The target, a DUF3135 domain-containing protein from Marinobacter sp., presents a largely helical surface where hydrophobic side chains lie among arginines and carboxylates. A binder has to cover the greasy parts while finding partners for the charges it takes out of water.

Target sequence: MADEKQEKHNFHAVIPWHKLEKHFRKMEKAVIAKLRRAKDDTDFRFCQGQLDLLDKLMNLPEALTLAEEDDKEKGS

Starting antibody Fv: VH: QVQLVQSGAEVKKPGASVKVSCKAFGYTFTAYYIHWVRQAPGQGLEWVGWIDATDGETNYAQKFQGRVTMTRDTSISTAYMELSRLRSDDTAVYYCARDLFHLIGAGIWGQGTMVTVSS VL: DIQMTQSPSSVSASVGDRVTIACRASESVEGLLNWYQQRPGKAPQLLIYAARLLHSGVPSRFSGSGSGTDFTLTINSLQPEDFATYYCQQSDKDPFTFGGGTKLEIK

This is the structural model for those sequences.
């Protein structure tokens, strides 16, 4: 009840990290399946970009922790 | 910065066991596999196995099956490899390495741990 | 187990040369072949994954090619810091076996 106005920027879905991480692993497996059979440079580069993004998503817990530490160092 | 820091050198007698630790820094430890790779003096690289840091699932090379145990402690972001019934030909530098993507290339390596088994 | 055979076992070359190292798998690994560089006294470092993709920070003078069973690593315009041993590794099937290595000596 309290803070209902301030929840506009929050997603109302709650998904446990382990479920998201499992989904990212499935997406990664699909990209690697394409990569193992890739033949031209466009396909290789596209798969590399998708894997690089998935790696960032896999590291969200650590990346968000570091961002909070940086904000504390600047705030004050 | 992302890094893996391993425990110090070990000297063991034949028949003993050794447990090497590998502490992870700067990344989400549970999001990746840790591989163990060894290198005997003057020799090439030999894959020992991997552990999934998320759930502790392991897969070992057949040569080490029954003698190696890989574990992890997620509360301190640390992986372990224990090798039992040591022989002189187990003398090697043992590396831990994080995969780049799941089961694709080892992108980050620890500094190595020399294990010497004196016969 | 998939056997990985590297050739040559050693090679001596001059700065500026082009060097090619071969790796052969005993059965198809499709495109899942990695290359590592190991300088004396140091841990290996990933150079190339998936046969041809450069790992972050690796100079463009390194390139990889091949698929299936036959792969090559090429170093264009060899530099003094390229003195090292090079290993291939398949990542298609457990165990993820390495080649025997190729020692590159710079003159």
């Amino acid at each position: 009840m309290a803070d209902e106005k301030q929840e506009k920027h929050n997603f109302h879905a709650v998904i446990p990290w382990h479920k998201l991480e499992k989904h990212f692993r499935k997406m990664e497996k699909a990209v690697i399946a394409k990569l193992r059979r890739a033949k031209d440079d466009t396909d290789f580069r596209f798969c590399q970009g998708q894997l690089d993004l998935l790696d960032k998503l896999m590291n969200l817990p650590e990346a968000l922790t570091l961002a909070e530490e940086d904000d504390k160092e600047k705030g004050s | 910065q992302v890094q893996l820091v391993q425990s110090g050198a070990e000297v063991k007698k034949p028949g003993a066991s050794v447990k090497v630790s590998c502490k992870a820094f700067g990344y989400t430890f549970t999001a990746y596999y840790i591989h163990w790779v060894r290198q005997a003096p003057g020799q090439g690289l030999e894959w020992v196995g991997w552990i999934d840091a998320t759930d502790g699932e392991t897969n070992y090379a057949q040569k080490f099956q029954g003698r190696v145990t890989m574990t992890r402690d997620t509360s301190i972001s640390t992986a372990y490899m224990e090798l039992s019934r040591l022989r002189s030909d187990d003398t090697a530098v043992y590396y831990c390495a994080r995969d780049l993507f799941h089961l694709i290339g080892a992108g980050i390596w620890g500094q190595g741990t020399m294990v010497t088994v004196s016969s | 187990d998939i056997q990985m055979t590297q050739s040559p076992s050693s090679v001596s070359a001059s700065v500026g040369d082009r060097v090619t190292i071969a790796c052969r798998a005993s059965e198809s690994v499709e495109g899942l072949l990695n290359w590592y560089q190991q300088r004396p006294g140091k841990a290996p470092q990933l150079l190339i994954y998936a046969a041809r993709l450069l790992h972050s920070g690796v100079p463009s003078r390194f390139s990889g090619s091949g698929s299936g069973t036959d792969f090559t690593l090429t170093i264009n315009s060899l530099q003094p810091e390229d003195f090292a041993t090079y290993y291939c590794q398949q990542s298609d099937k457990d165990p993820f076996t390495f080649g025997g290595g190729t020692k590159l000596e710079i003159k």

All structures and changes in binding here come from computation, not experiment. Numbering is sequential along each chain and follows no antibody scheme. Each variant is compared with the baseline, the best design so far.

## Heavy-chain Y27L

Y27L, in CDR-H1, yields a binder predicted to grip the target less firmly than the baseline. Tyrosine only grazes target Asn59 and Glu62, and leucine grazes just Asn59. Next door, heavy-chain Thr28 loses its packing against target Pro61 and its hydrogen bond to the Glu62 backbone, so the ring may serve to position its neighbour.

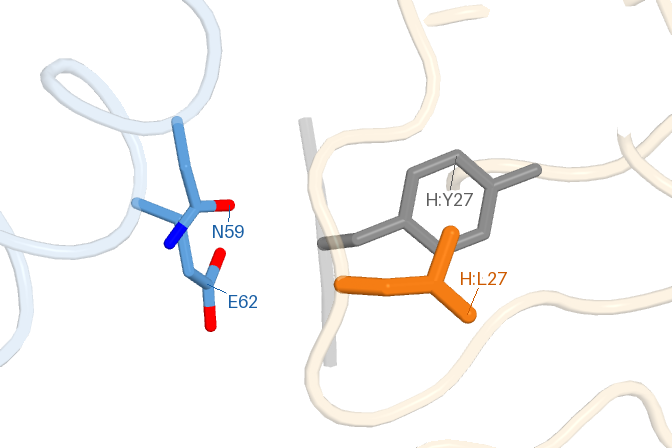
Heavy-chain Y27L near target Asn59 and Glu62, with the old side chain gray, the new one orange and target residues blue. In every panel, a dashed line is a polar contact in that particular model; the description keeps to bonds found in a majority of the models.

## Heavy-chain T28F/L100Y

The sequence containing T28F/L100Y is predicted to bind far more loosely. In the baseline, Thr28 hydrogen-bonds to target Asn59 and the Glu62 backbone and rests against Pro61, while Leu100 in CDR-H3 brushes target Asp55. The variant cannot be placed reliably, and this pair alone cannot tell us which edit is responsible.

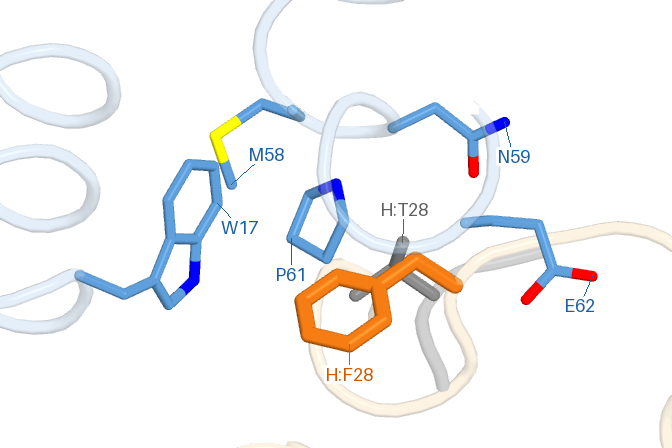
Heavy-chain T28F with target Trp17, Met58, Asn59, Pro61 and Glu62.

## Heavy-chain H102P

Here's my read on H102P: a large predicted loss in affinity. This CDR-H3 histidine hydrogen-bonds to target Arg25 and Glu28, lies against both and Met58, and also bonds to Glu28 through its backbone. Proline has neither the imidazole nor an amide hydrogen, and may distort the loop, though there is no trustworthy pose to check.

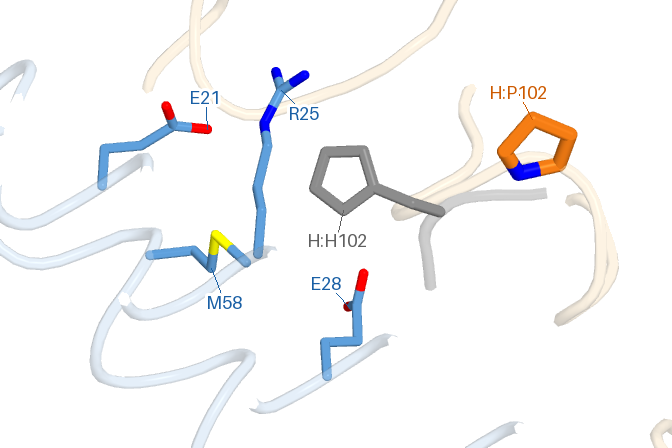
Heavy-chain H102P overlaid on the baseline pose, with target Glu21, Arg25, Glu28 and Met58.

## Light-chain Y49F/R52S

In terms of predicted binding, Y49F/R52S makes the binder far inferior to the baseline. Framework Tyr49 hydrogen-bonds to target Gln48, and Arg52 in CDR-L2 pairs with target Asp41 while leaning on Phe44. Removing the hydroxyl and guanidinium presumably sacrifices these contacts, but the variant's placement is uncertain and the effects are inseparable.

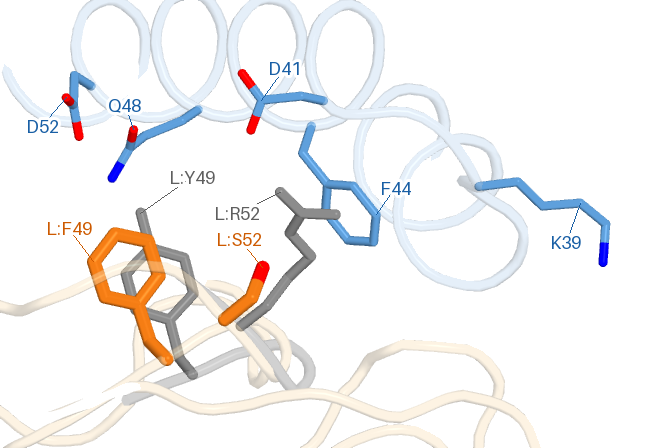
Light-chain Y49F/R52S overlaid on the baseline pose, with target Lys39, Asp41, Phe44, Gln48 and Asp52.

## Light-chain L54T

Once L54T is made, the binder is expected to grip about as tightly as the baseline. In CDR-L2, a glancing contact with target Gln48 becomes a hydrogen bond from the binder's backbone. That apparently adds little, and leucine stays.

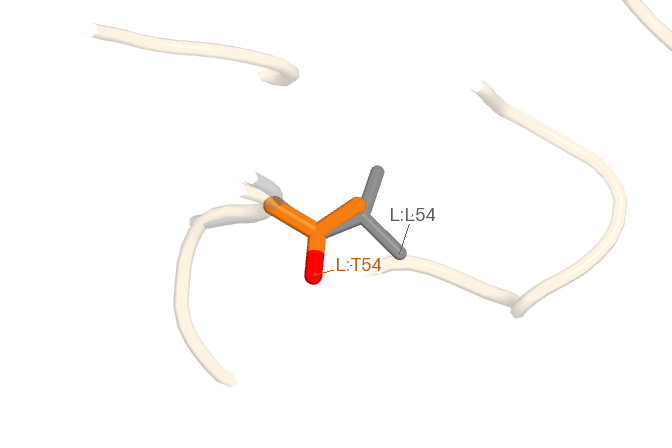
Light-chain L54T, with no target residue close enough to draw.

## Heavy-chain Y32H

Y32H yields a binder predicted to grip more firmly, and it becomes the baseline. The CDR-H1 tyrosine hydrogen-bonds to target Asp55 and Asn59, whereas histidine keeps only Asp55. Meanwhile heavy-chain Phe101 gains packing against target Glu28. Heavy-chain His102 gives up target Arg25 and its backbone bond to Glu28, and settles against Lys29 and Ile32. The benefit may lie in this reseating of CDR-H3.

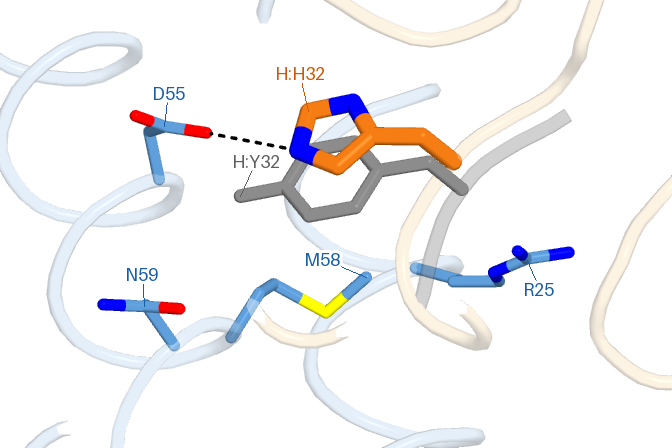
Heavy-chain Y32H with target Arg25, Asp55, Met58 and Asn59.

## Heavy-chain A106L/light-chain D94E

The sequence containing A106L/D94E binds more tightly in the prediction, and both edits carry forward. Neither position, in CDR-H3 and CDR-L3 respectively, has a lasting target contact before or after. Heavy-chain His102 regains its backbone bond to target Glu28, while heavy-chain Phe101 loses its packing there. The effect looks indirect, and neither edit can take the credit alone.

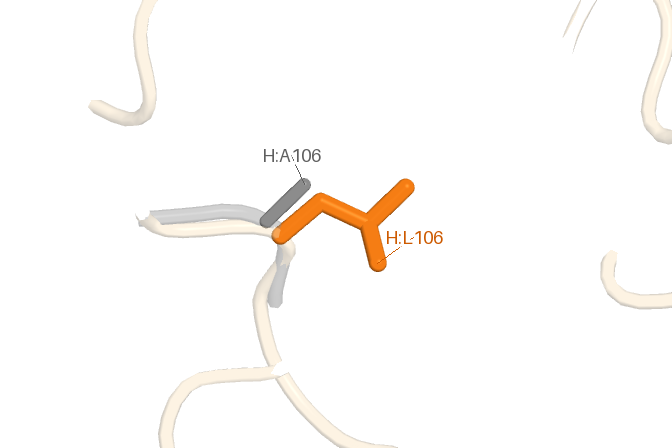
Heavy-chain A106L, with no target residue close enough to draw.

## Heavy-chain L100Y

My read on L100Y by itself is a predicted loss in affinity. Leucine skims target Asp55, and tyrosine skims target Asp52 as well, while heavy-chain His102 recovers a hydrogen bond to target Arg25. These contacts don't explain the loss, although a bulky ring beside carboxylates might displace water without bonding to them.

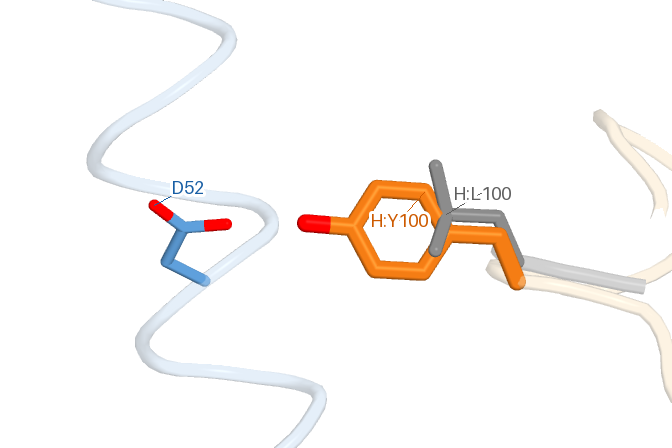
Heavy-chain L100Y near target Asp52.

## Heavy-chain Y33D

For binding the target, Y33D is predicted to be far inferior to the baseline. The CDR-H1 tyrosine hardly reaches target Arg25. Aspartate forms a salt bridge with it, and the heavy-chain Ala31 backbone adds a hydrogen bond. However, heavy-chain Asp52 and Thr54 both lose their hold on that arginine. The new carboxylate seems to draw it away from a better arrangement with CDR-H2.

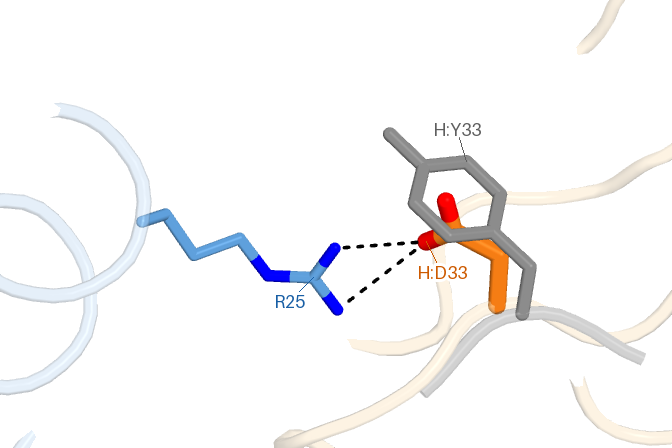
Heavy-chain Y33D with target Arg25.

## Heavy-chain T30Q/light-chain L53H

Once T30Q/L53H is made, the binder is expected to grip far more loosely than the baseline. Heavy-chain Thr30 bonds through its backbone to target Arg25, and light-chain Leu53 sits against target Leu35, Phe44 and Gln48. A polar imidazole may suit that largely greasy patch poorly, but no dependable pose emerges and either edit could be responsible.

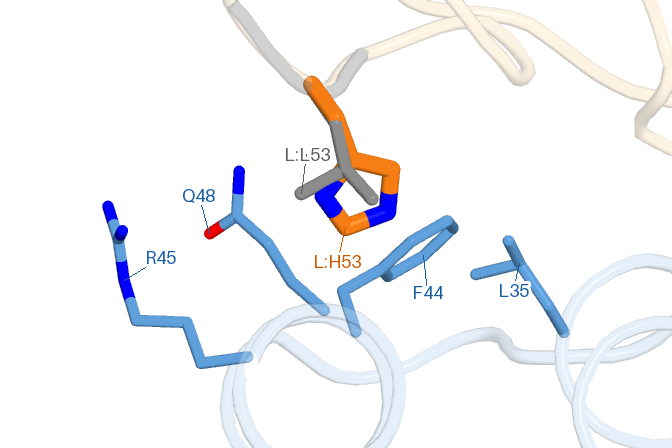
Light-chain L53H overlaid on the baseline pose, with target Leu35, Phe44, Arg45 and Gln48.

## Light-chain D92F

D92F yields a binder with a weaker predicted grip than the baseline. In CDR-L3, a salt bridge to target Arg36 gives way to packing, and light-chain Glu30 stops packing against that arginine. Farther off, heavy-chain His32 loses its bond to target Asp55, among other shifts. A ring appears to be a poor substitute for the countercharge.

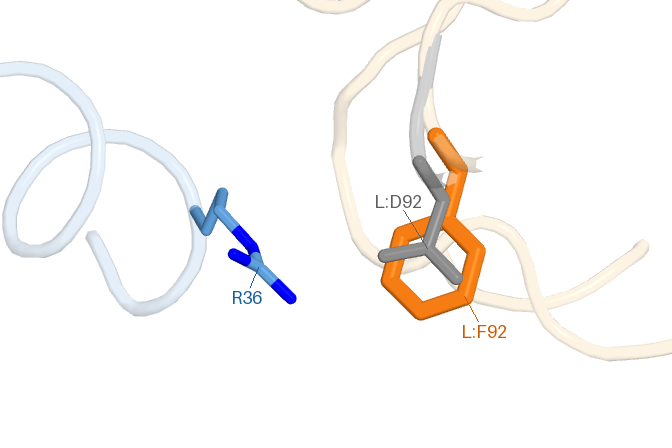
Light-chain D92F with target Arg36.

## Light-chain A50W

The sequence containing A50W is computed to bind far more loosely. Alanine in CDR-L2 touches target Leu35, and tryptophan adds Ile32, Arg36 and Phe44. Yet light-chain Gly31 loses its backbone bond to target Arg36, light-chain Glu30 loses its packing there, and heavy-chain His102 loses its backbone bond to target Glu28. I suspect the indole wedges the surfaces apart.

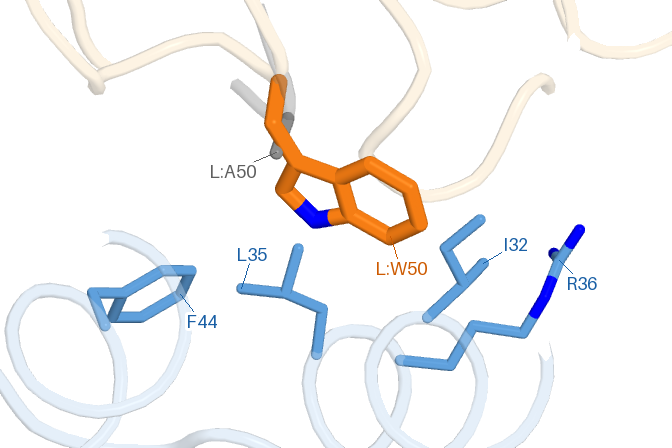
Light-chain A50W with target Ile32, Leu35, Arg36 and Phe44.

## Heavy-chain T54S

Here's my read on T54S: no real difference in predicted affinity. Threonine in CDR-H2 hydrogen-bonds to target Arg25, while serine merely brushes Arg25 and Glu21. That bond seems dispensable on its own, though the baseline keeps threonine.

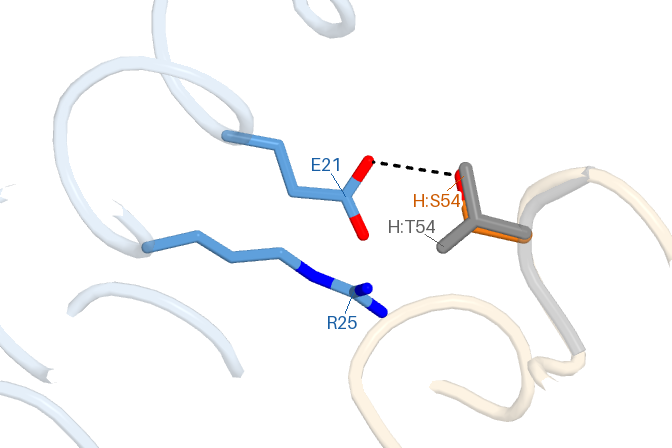
Heavy-chain T54S with target Glu21 and Arg25.

## Light-chain G31N

In predicted binding, G31N makes the binder superior to the baseline, and it carries forward. The CDR-L1 glycine offers only a main-chain hydrogen bond to target Arg36. Asparagine keeps it, bonds to the backbone of target Leu35, Arg36 and Ala38, and nestles against Arg36 and Phe44. Light-chain Asp92 adds a backbone bond to target Arg36, while light-chain Leu53 leaves target Leu35. The target helix ends here, so the amide plausibly caps exposed backbone groups.

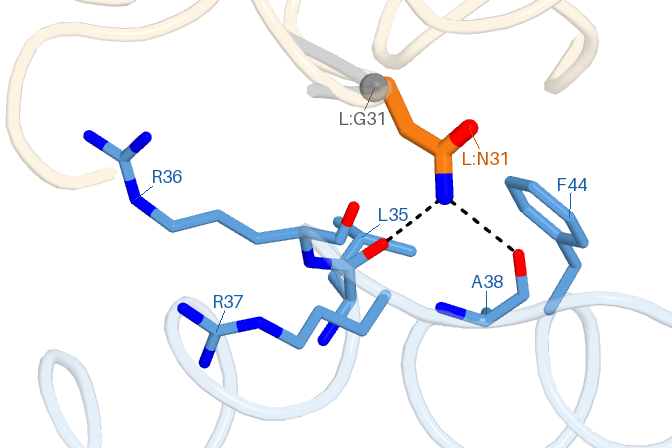
Light-chain G31N with target Leu35, Arg36, Arg37, Ala38 and Phe44.

## Heavy-chain F101Y

With F101Y made, the binder is expected to grip about as tightly as the baseline. Either CDR-H3 ring lies across target Leu51, Asp52 and Asp55. The heavy-chain Ala31 backbone picks up a bond to target Glu21, but the hydroxyl finds no partner on the target, and phenylalanine stays.

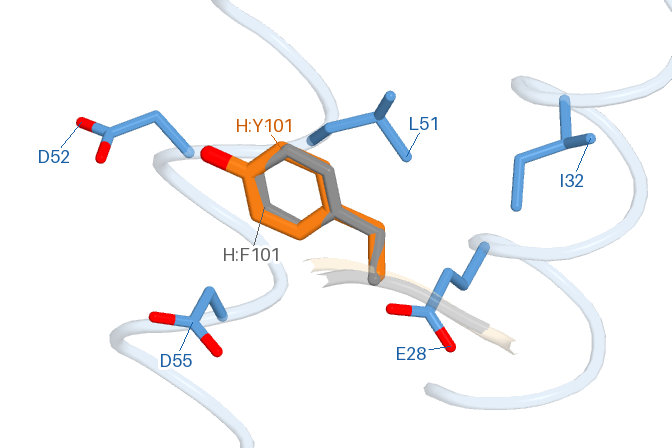
Heavy-chain F101Y with target Glu28, Ile32, Leu51, Asp52 and Asp55.

## Heavy-chain H32R

H32R yields a binder predicted to grip about as firmly as the baseline, so histidine remains. A hydrogen bond to target Asp55 is replaced by salt bridges to target Glu28 and Asp55. The cost of desolvating and ordering a long, charged side chain may cancel what they offer.

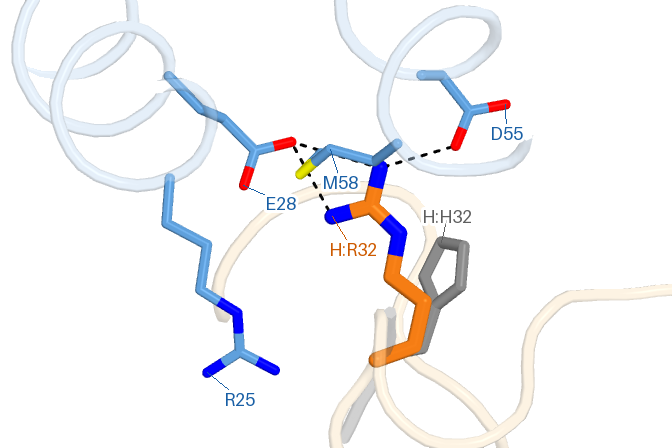
Heavy-chain H32R with target Arg25, Glu28, Asp55 and Met58.

## Heavy-chain Y33F/light-chain L32W

The sequence containing Y33F/L32W is predicted to bind far more loosely. Heavy-chain Phe33 grazes target Arg25, as tyrosine does. Light-chain Trp32 extends leucine's contact with target Arg36 to Ile32 and Leu35, but light-chain Asn31 loses its packing against that arginine and light-chain Asp92 its backbone bond. Heavy-chain His102 also shifts from target Lys29 toward Arg25 and Glu28. Crowding by the indole is plausible, though neither edit is tested alone.

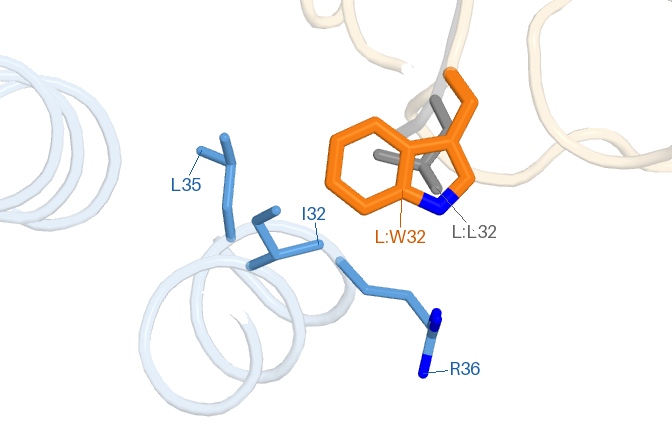
Light-chain L32W with target Ile32, Leu35 and Arg36.

## The resulting design

The best design carries heavy-chain Y32H/A106L and light-chain G31N/D94E. It is predicted to bind far better than the start, and its interface is modelled with confidence.

Final sequence: VH: QVQLVQSGAEVKKPGASVKVSCKAFGYTFTAHYIHWVRQAPGQGLEWVGWIDATDGETNYAQKFQGRVTMTRDTSISTAYMELSRLRSDDTAVYYCARDLFHLIGLGIWGQGTMVTVSS VL: DIQMTQSPSSVSASVGDRVTIACRASESVENLLNWYQQRPGKAPQLLIYAARLLHSGVPSRFSGSGSGTDFTLTINSLQPEDFATYYCQQSDKEPFTFGGGTKLEIK

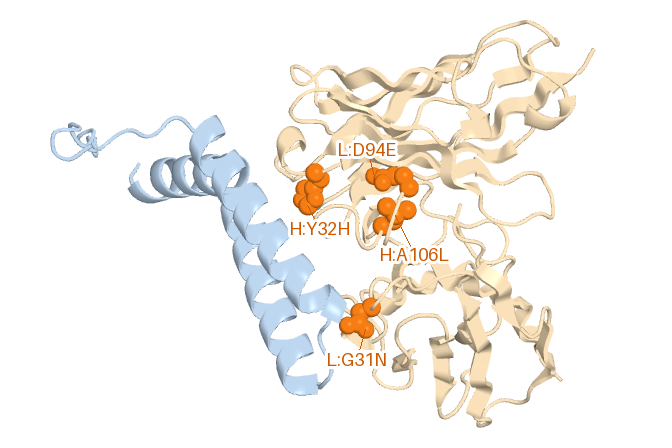
The whole final complex, with the target pale blue, the binder pale orange and side chains that differ from the start as orange spheres.

The predictions favor a close, polar fit around target Arg36: an amide at light-chain 31 for the helix end, with carboxylates at light-chain 30 and 92. Beside these, modest hydrophobic side chains, light-chain Leu32, Ala50 and Leu53, cover target Arg36, Leu35 and Phe44. Light-chain Tyr49 and Arg52, on target Gln48 and Phe44, look worth keeping, although they are tested only together.

On the heavy chain, the predictions favor histidine or arginine at 32 facing target Asp55, phenylalanine or tyrosine at 101 over target Leu51, and His102 against target Glu28, Lys29 and Ile32. Heavy-chain Asp52 supplies the countercharge for target Arg25, and heavy-chain Thr28, apparently braced by Tyr27, holds target Asn59, Pro61 and Glu62.

They disfavor proline at heavy-chain 102, tyrosine at heavy-chain 100, a competing carboxylate at heavy-chain 33, and tryptophan at light-chain 50 and possibly 32. An added contact is best judged by what it displaces, especially around target Arg25 and Arg36.